Researcher: A histidine sits on a strand of this bacterial target, which resembles mannose-6-phosphate isomerase/mannose-1-phosphate guanylyl transferase, and both chains of our antibody Fv reach it.

The target sequence: MLSATPMNWRLVMKGDAVTENAIGREPKILHRSDWASHDQLWKGDVQGKDIGTEVTVLFYCTDEIGAGPLWHVHPYDEIFIVRNGNALFTIGDKKIEATAGDILLGPANVPHKYHNVGPGSLETTDIHVSESWIQTDLDDPELMAE

The starting Fv: VH: QVQLLESGAELARPGASVKLSCKASGYTFDDFFIQWVRQRPGQGLEWIGAIRMKTGKTRYSQKFKGKATLTADTSSSTASMQLSSLASEDSAVYYCARGIEVLQYWGQGTSVTVSS VL: DIQMTQSPSSLSASLGGKVTITCKANQDIKTSLAWYQHKPGKGPRLLIYYASRLLSGISSRFSGSGSGRDYSFSISNLEPEDAATYYCLQLYSSRFTFGGGTKLEIK

Modelled complex:
């Protein structure tokens, strides 16, 4: 008689959350060549669904003064990390100056944009609180309207 | 490395139309705008309008509505401006520029001469 | 539309000298202003953006200042190559408007 069912090592580790993470999710590494769309540029993305997590990471750069992501909205929160340079963020009706090291919150369903104010280049790392990148581009009444 | 190359000089008769082009190179993978500016002889710079290359959406100076028509060909990164019903007052140098908040990159200018 | 009043319309100055050009907006433009150099046969050249910020690669002999409605642009230690027409451009509205221009002659 198989009187002893093999011990489920998950139970020996105590705590379902720890056991579930140890079994269902392995550590992953992505090298720059795995996410960068252009060699030597801080530009690209990793969607969470492709690495088994619930956040998506975007990498953005420009050396053009006044350039940046245009007016748009997400159905989820976004965290902006200014890696290098200086930017003006417009989040809803607020305009916020930011520099390297700053972190900003773009709340779900609030339209936003940002642009490089120089000197030099702008680089950001933008975290979307979603496994998928979902974006609705909007007409910007400050720039162009039909 | 952004460069704007404008089409060559135009000579036209009153009442005709001309089409000017502006080809962008360098960083054309980003969404960008092409702005149009003119300078009549002995006059200053005047903004004509803008086009968003990705969508073709336009905005015009009130003065140039009905005179200028902006179009974009995203696959070739080329913006065009058609000037219609030309008159002697339309003789000018026409510039394209690239920029959203700041007009940083400029073409060399296209001369348009309208004479009978 | 935002109107920019630029002064003077022309200016003559000596090598090594200094000149100052002004632009006044008909409303607060919150330092959203650029300065351009324009020479015949060439496209305008951006020198200063956001009122006071020097574009990378532009000589520090060029400077800008101002706030609200009142803005100034200066060239120090004038060189022969500074002979040009200079324009301000308000950047506050996407319906861009230029000042009337200042023609600088070096004598």
């Amino acid at each position: 008689m198989l009187s002893a069912t093999p011990m489920n090592w998950r139970l020996v580790m105590k705590g379902d959350a720890v056991t579930e993470n140890a079994i269902g999710r392995e550590p992953k590494i992505l090298h720059r060549s795995d996410w960068a769309s252009h060699d030597q540029l801080w530009k690209g993305d990793v969607q969470g669904k492709d690495i088994g997590t619930e956040v998506t990471v975007l990498f953005y750069c420009t050396d053009e003064i006044g350039a940046g992501p245009l007016w748009h909205v997400h159905p989820y929160d976004e965290i902006f990390i200014v890696r290098n340079g200086n930017a003006l963020f417009t989040i809803g009706d607020k305009k916020i100056e930011a520099t390297a090291g700053d972190i900003l919150l773009g709340p779900a369903n609030v339209p936003h944009k940002y642009h490089n104010v120089g000197p030099g280049s702008l680089e950001t790392t933008d975290i979307h609180v979603s496994e998928s990148w979902i974006q609705t581009d909007l007409d910007d009444p400050e720039l162009m309207a039909e | 490395q952004v460069q704007l190359l404008e089409s060559g000089a135009e000579l036209a008769r009153p009442g005709a139309s001309v089409k000017l082009s502006c080809k962008a190179s360098g960083y054309t993978f980003d969404d960008f705008f092409i702005q149009w500016v003119r300078q009549r002889p002995g006059q200053g710079l005047e903004w004509i309008g803008a086009i968003r290359m990705k969508t073709g959406k336009t905005r015009y100076s009130q003065k140039f509505k009905g005179k200028a028509t902006l179009t974009a060909d995203t696959s070739s990164s080329t913006a065009s401006m058609q000037l219609s019903s030309l008159a002697s007052e339309d003789s000018a140098v026409y510039y394209c520029a690239r920029g959203i908040e700041v007009l940083q990159y400029w073409g060399q200018g296209t001369s348009v001469t309208v004479s009978s | 539309d935002i109107q920019m009043t630029q002064s003077p319309s022309s200016l003559s100055a000596s090598l090594g000298g200094k000149v100052t050009i002004t632009c006044k907006a008909n409303q607060d433009i919150k330092t959203s202003l650029a300065w351009y150099q324009h020479k015949p046969g060439k496209g305008p050249r951006l020198l200063i953006y956001y009122a006071s910020r020097l574009l990378s690669g532009i000589s520090s002999r060029f400077s800008g200042s101002g706030s609200g409605r009142d803005y100034s642009f200066s060239i120090s230690n004038l060189e022969p190559e500074d002979a040009a027409t200079y324009y301000c451009l308000q950047l506050y509205s996407s319906r861009f408007t230029f000042g009337g221009g200042t023609k600088l002659e070096i004598k």

Modeller: That is His115. Numbering is sequential along each chain, and residues without a VH or VL label are the target's. Every structure and outcome here is computed, not measured.

Researcher: What does the substitution VH Glu101→Tyr do?

Modeller: The modelled interaction gets stronger, making this the working design. Glutamate lies against Gly66 and His115. Tyrosine keeps both contacts, reaches Leu143 and hydrogen-bonds to Lys113. A ring with a polar tip seems to suit this mix of nonpolar and charged neighbours.

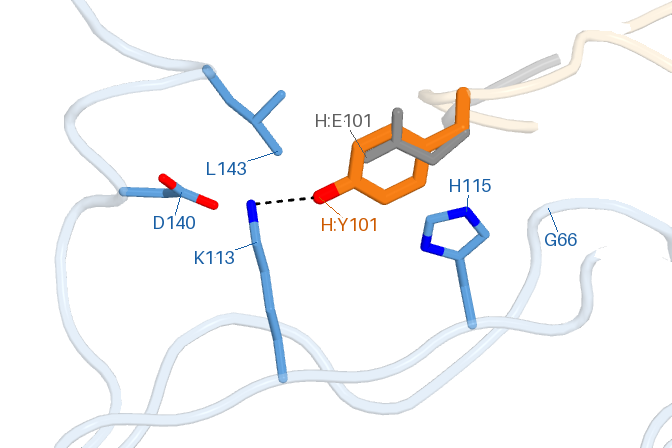
VH Glu101→Tyr near Gly66, Lys113, His115 and Leu143, with the old side chain gray, the new one orange and target residues blue. Dashes in these pictures mark polar contacts in a single prediction; only those that persist from model to model count as bonds in the text.

Researcher: And VH Phe33→Leu/Arg52→Lys/Lys57→Gln with VL Ser94→Asn?

Modeller: Predicted binding is about the same, so we keep none. VH Leu33 gives up the ring's contacts with Leu70 and Leu143, and VH Gln57 loses a salt bridge to Asp139. VL Asn94 adds hydrogen bonds to the Glu142 and Leu143 backbone, perhaps compensating.

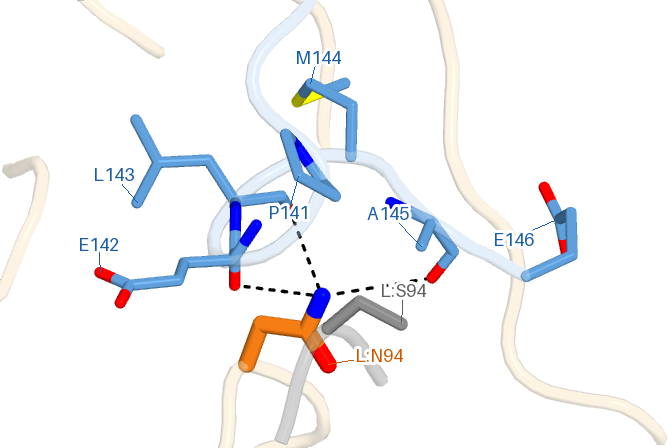
VL Ser94→Asn beside the target stretch from Pro141 to Glu146.

Researcher: What about VH Phe29→Leu/Arg52→Lys/Lys54→Arg/Tyr101→Phe?

Modeller: Predicted binding is far weaker. Lacking a hydroxyl, VH Phe101 cannot hydrogen-bond to Lys113. VH position 29 leaves Tyr60 and Ala67 for Lys43, and the Fv shifts on the target, so blame is hard to assign.

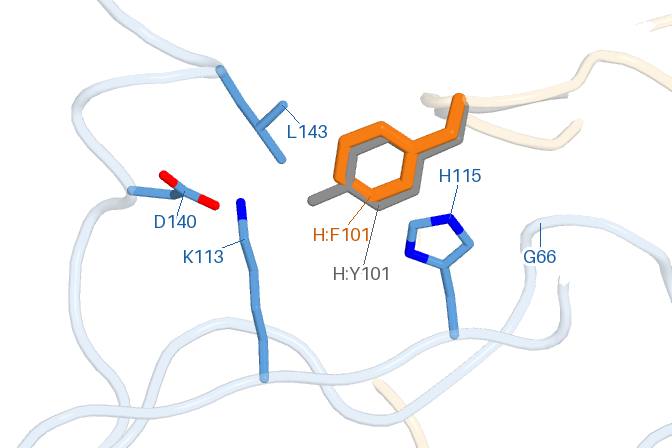
VH Tyr101→Phe with Lys113, His115 and Leu143.

Researcher: Suppose we take VH Phe29→Ser/Arg98→Lys/Tyr101→Ser and VL Tyr50→Ile.

Modeller: That design is less likely to bind, by the model. VH Lys98 preserves the salt bridge to Glu64, but VH Ser101 only grazes His115, and VL Ile50 loses the tyrosine's hydrogen bond to it. Removing both rings from this histidine plausibly contributes.

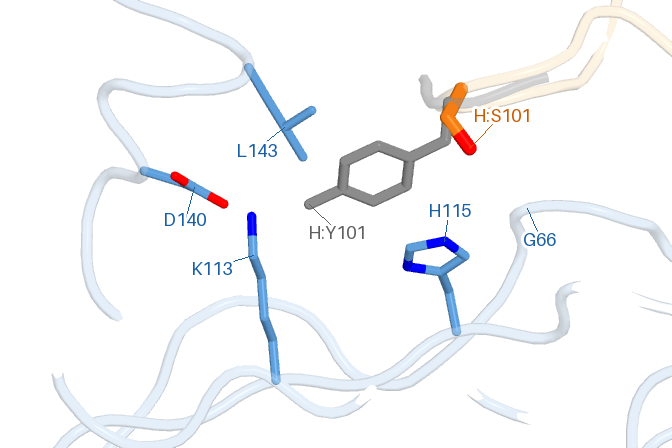
VH Tyr101→Ser with Gly66, Lys113 and His115.

Researcher: How about VH Phe29→Asp/Phe32→Tyr/Arg52→Asn with VL Phe96→Ala?

Modeller: The prediction hardly moves, and the working design stands. VH Asp29 trades contact with Tyr60 and Ala67 for a salt bridge to Lys43, while VH Asn52 withdraws from Leu70. The other two positions have no lasting target contact, before or after.

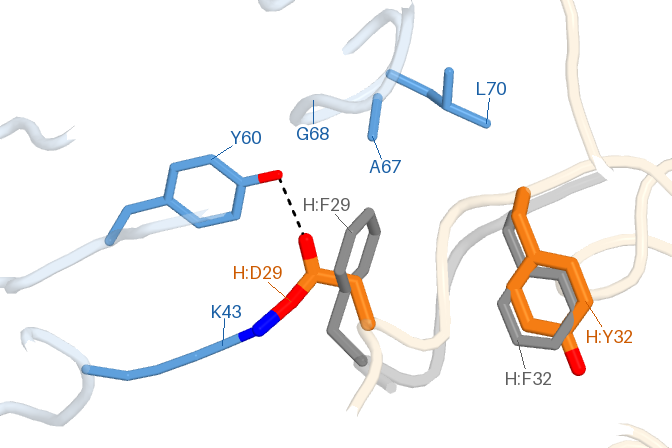
VH Phe29→Asp/Phe32→Tyr near Lys43, Tyr60 and Leu70.

Researcher: And VH Phe32→Tyr alone?

Modeller: Predicted binding is essentially unchanged. Neither ring settles against the target, so the hydroxyl apparently has little to offer.

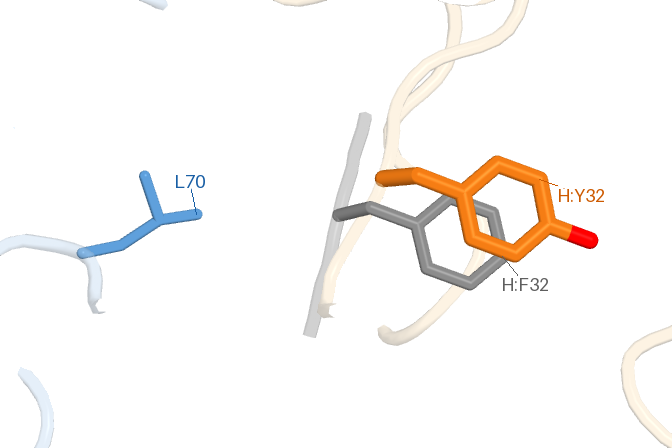
VH Phe32→Tyr with Leu70.

Researcher: What happens with VH Val102→Pro?

Modeller: It is predicted to impair binding. Valine rests on Ile65 and Gly66, while proline keeps only Ile65. Proline also constrains the backbone, which may spoil the fit of CDR-H3.

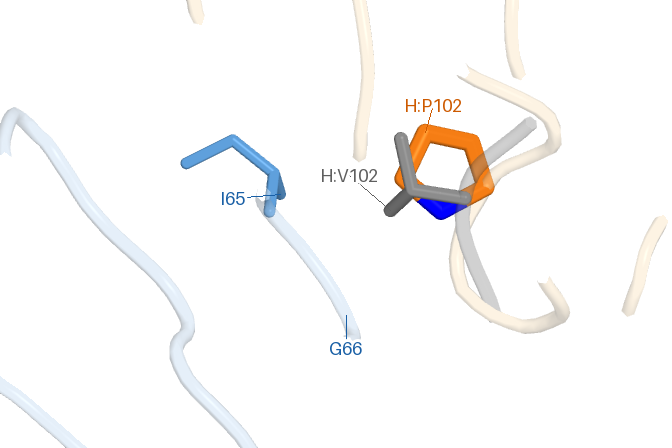
VH Val102→Pro beside Ile65 and Gly66.

Researcher: Does VH Tyr105→Phe change anything?

Modeller: The modelled interaction stays level. Either ring lies against Glu64, suggesting this hydroxyl is dispensable. We keep tyrosine.

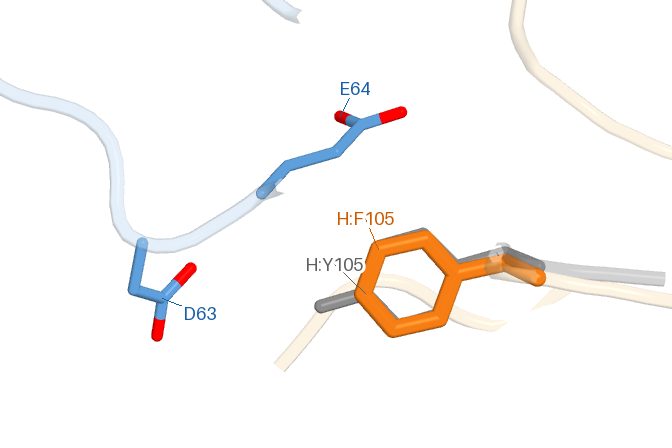
VH Tyr105→Phe beside Asp63 and Glu64.

Researcher: What about VH Arg52→Asn by itself?

Modeller: Predicted binding holds steady, and arginine stays. It touches Leu70 and hydrogen-bonds to the Leu138 backbone, whereas the shorter asparagine merely brushes Leu70. Those contacts seem to add little.

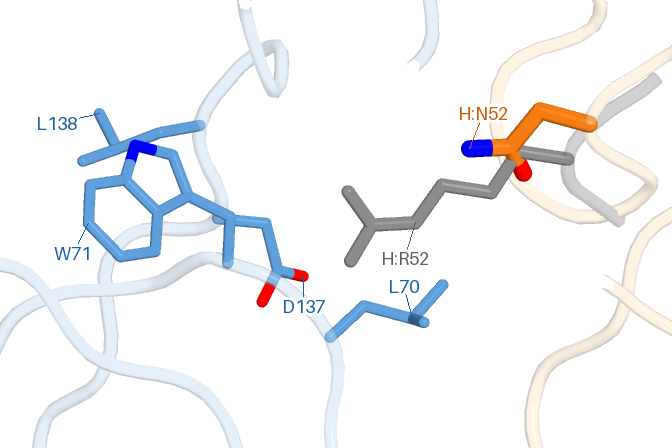
VH Arg52→Asn with Leu70, Asp137 and Leu138.

Researcher: Take VH Tyr27→Asp/Phe29→Asp/Phe32→Tyr/Thr58→Ser.

Modeller: These substitutions are predicted to improve binding, and all enter the working design. VH position 27 lets go of His38 and Leu41, while VH Thr28 now meets His38 and hydrogen-bonds to Lys43. VH Asp29 again pairs with Lys43, this time also hydrogen-bonding to Tyr60. VH Tyr32 and VH Ser58 make only glancing contacts. The polar network in CDR-H1 may explain the gain, but aspartate at VH position 29 brought none in its earlier combination.

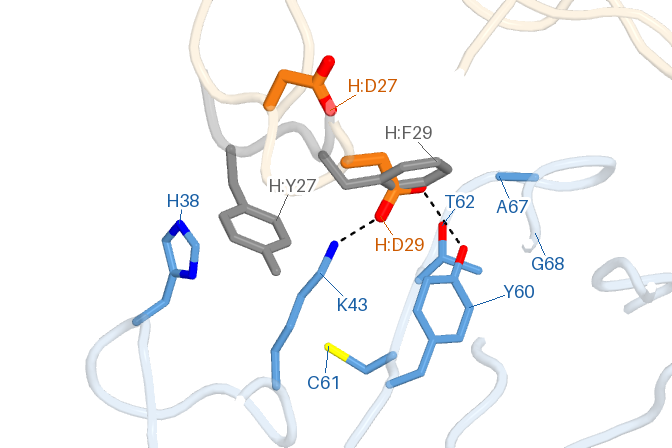
VH Tyr27→Asp/Phe29→Asp near His38, Lys43 and Tyr60.

Researcher: And VH Thr28→Trp/Arg52→Met/Gly99→Asn with VL Tyr49→Phe?

Modeller: The modelled interaction gets weaker. VH Trp28 abandons His38 and Lys43, VH Met52 cannot keep the salt bridge that arginine now makes to Asp137, and VL Phe49 loses a hydrogen bond to the Val117 backbone. VH Asn99 gains one to Glu64, seemingly too little to compensate.

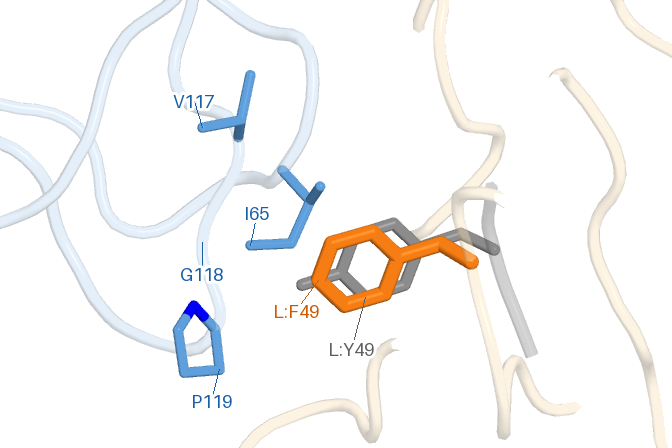
VL Tyr49→Phe with Ile65, Val117 and Gly118.

Researcher: How does VH Tyr101→Asn/Val102→Leu with VL Arg53→Leu/Leu55→Val fare?

Modeller: By the model, it is much less likely to bind. VH Asn101 hydrogen-bonds to the Gly66 backbone but loses Lys113 and Leu143. VH Leu102 no longer touches Gly66, and VL Val55 slips off Ile65. Both VL hydrogen bonds to the Val117 backbone, from positions 49 and 53, disappear. These losses probably add up.

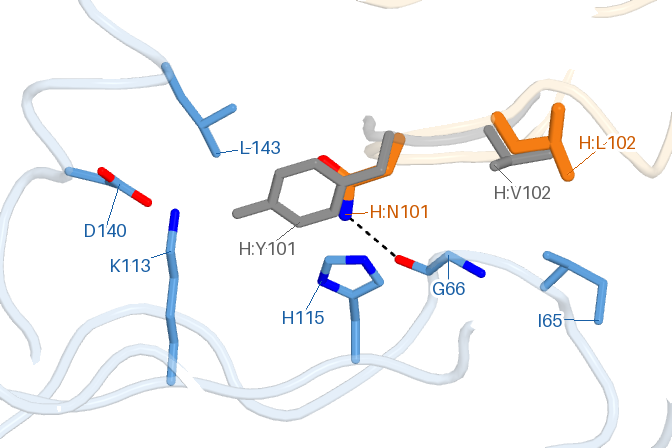
VH Tyr101→Asn/Val102→Leu with Ile65, Gly66, Lys113 and His115.

Researcher: What does VH Gly99→Glu do?

Modeller: Predicted binding is weaker. Glycine scarcely reaches Glu64, whereas glutamate presses against it and Ala67, putting two negative charges together. Repulsion or crowding could be responsible.

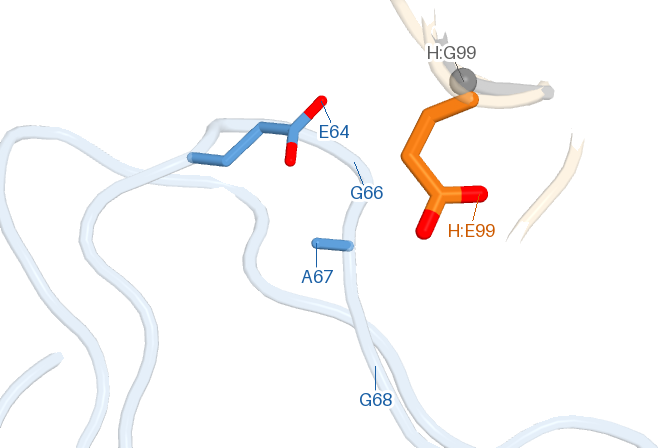
VH Gly99→Glu beside Glu64 and Ala67.

Researcher: And VH Val102→Phe?

Modeller: The model expects it to impair binding. Like proline and leucine, phenylalanine keeps Ile65 but loses Gly66. Valine's compact branched shape seems to matter more than nonpolar bulk.

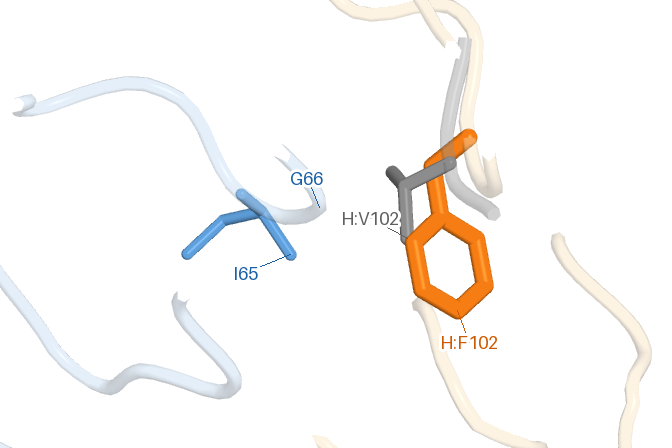
VH Val102→Phe beside Ile65 and Gly66.

Researcher: Consider VH Thr28→Ser/Tyr101→Phe with VL Tyr49→Glu/Tyr50→Ile.

Modeller: The modelled interaction gets far weaker. No reliable bound arrangement emerges, so the new contacts are unknown. The replaced tyrosines had hydrogen-bonded to Lys113, the Val117 backbone and His115, and losing all three may be too much.

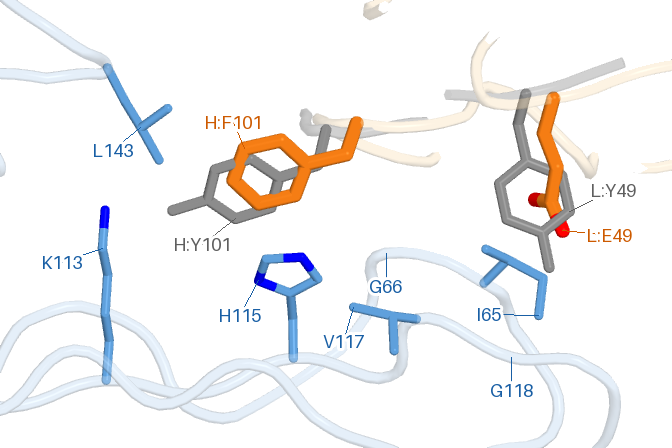
VH Tyr101→Phe and VL Tyr49→Glu near Ile65, Lys113, His115 and Val117.

Researcher: What about VH Asp29→Glu/Phe33→Trp/Ser58→Glu/Arg59→Gln?

Modeller: Predicted binding is stronger, and the working design takes all four. VH Glu29 retains the links to Lys43 and Tyr60. VH Trp33 covers Leu70 and Leu143 but drops Met144, and VH Glu58 has no lasting contact. VH Gln59 moves its backbone hydrogen bond from Leu143 to Met144, and VL Ser94 also bonds to that residue's backbone. These exchanges don't clearly explain the gain.

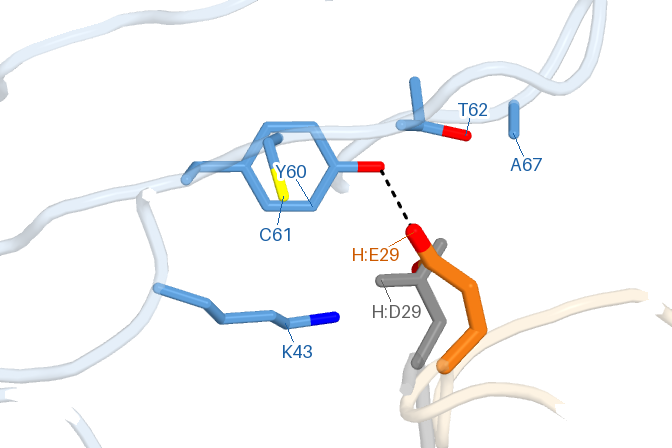
VH Asp29→Glu with Lys43 and Tyr60.

Researcher: Which design is best overall?

Modeller: That one, with a confidently modelled interface and far stronger predicted binding than the start. It carries VH Tyr27→Asp/Phe29→Glu/Phe32→Tyr/Phe33→Trp/Thr58→Glu/Arg59→Gln/Glu101→Tyr, with VL unchanged.

Its sequence is: VH: QVQLLESGAELARPGASVKLSCKASGDTEDDYWIQWVRQRPGQGLEWIGAIRMKTGKEQYSQKFKGKATLTADTSSSTASMQLSSLASEDSAVYYCARGIYVLQYWGQGTSVTVSS VL: DIQMTQSPSSLSASLGGKVTITCKANQDIKTSLAWYQHKPGKGPRLLIYYASRLLSGISSRFSGSGSGRDYSFSISNLEPEDAATYYCLQLYSSRFTFGGGTKLEIK

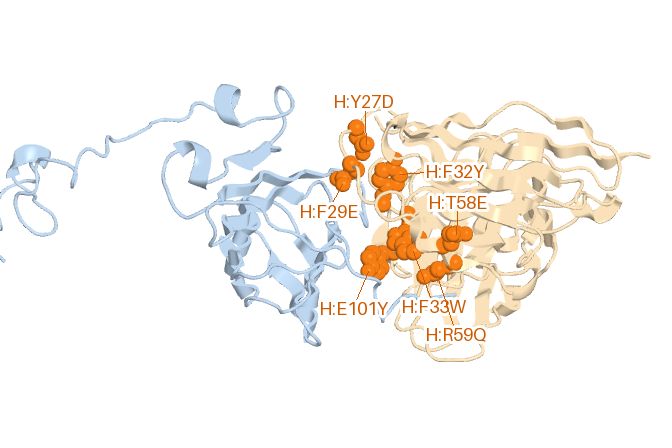
The whole final complex, with the target pale blue, the binder pale orange and side chains that differ from the start as orange spheres.

Researcher: So what does this target want from a binder?

Modeller: The predictions favor tyrosine at VH position 101, against His115 and hydrogen-bonded to Lys113, and valine at VH position 102, over Ile65 and Gly66. Single substitutions support both. Evidence from combined changes favors VH Thr28 and an acidic VH residue 29 near Lys43 and Tyr60, plus VL Tyr49, Tyr50 and Arg53 donating hydrogen bonds around His115 and Val117. The best design also places VH Trp33 over Leu70 and Leu143, and basic side chains opposite Glu64, Asp137 and Asp139. VH positions 32, 52 and 105 tolerate some change. The predictions argue against an acid at VH position 99 beside Glu64, proline or bulk at VH position 102, and stripping the tyrosines from around His115.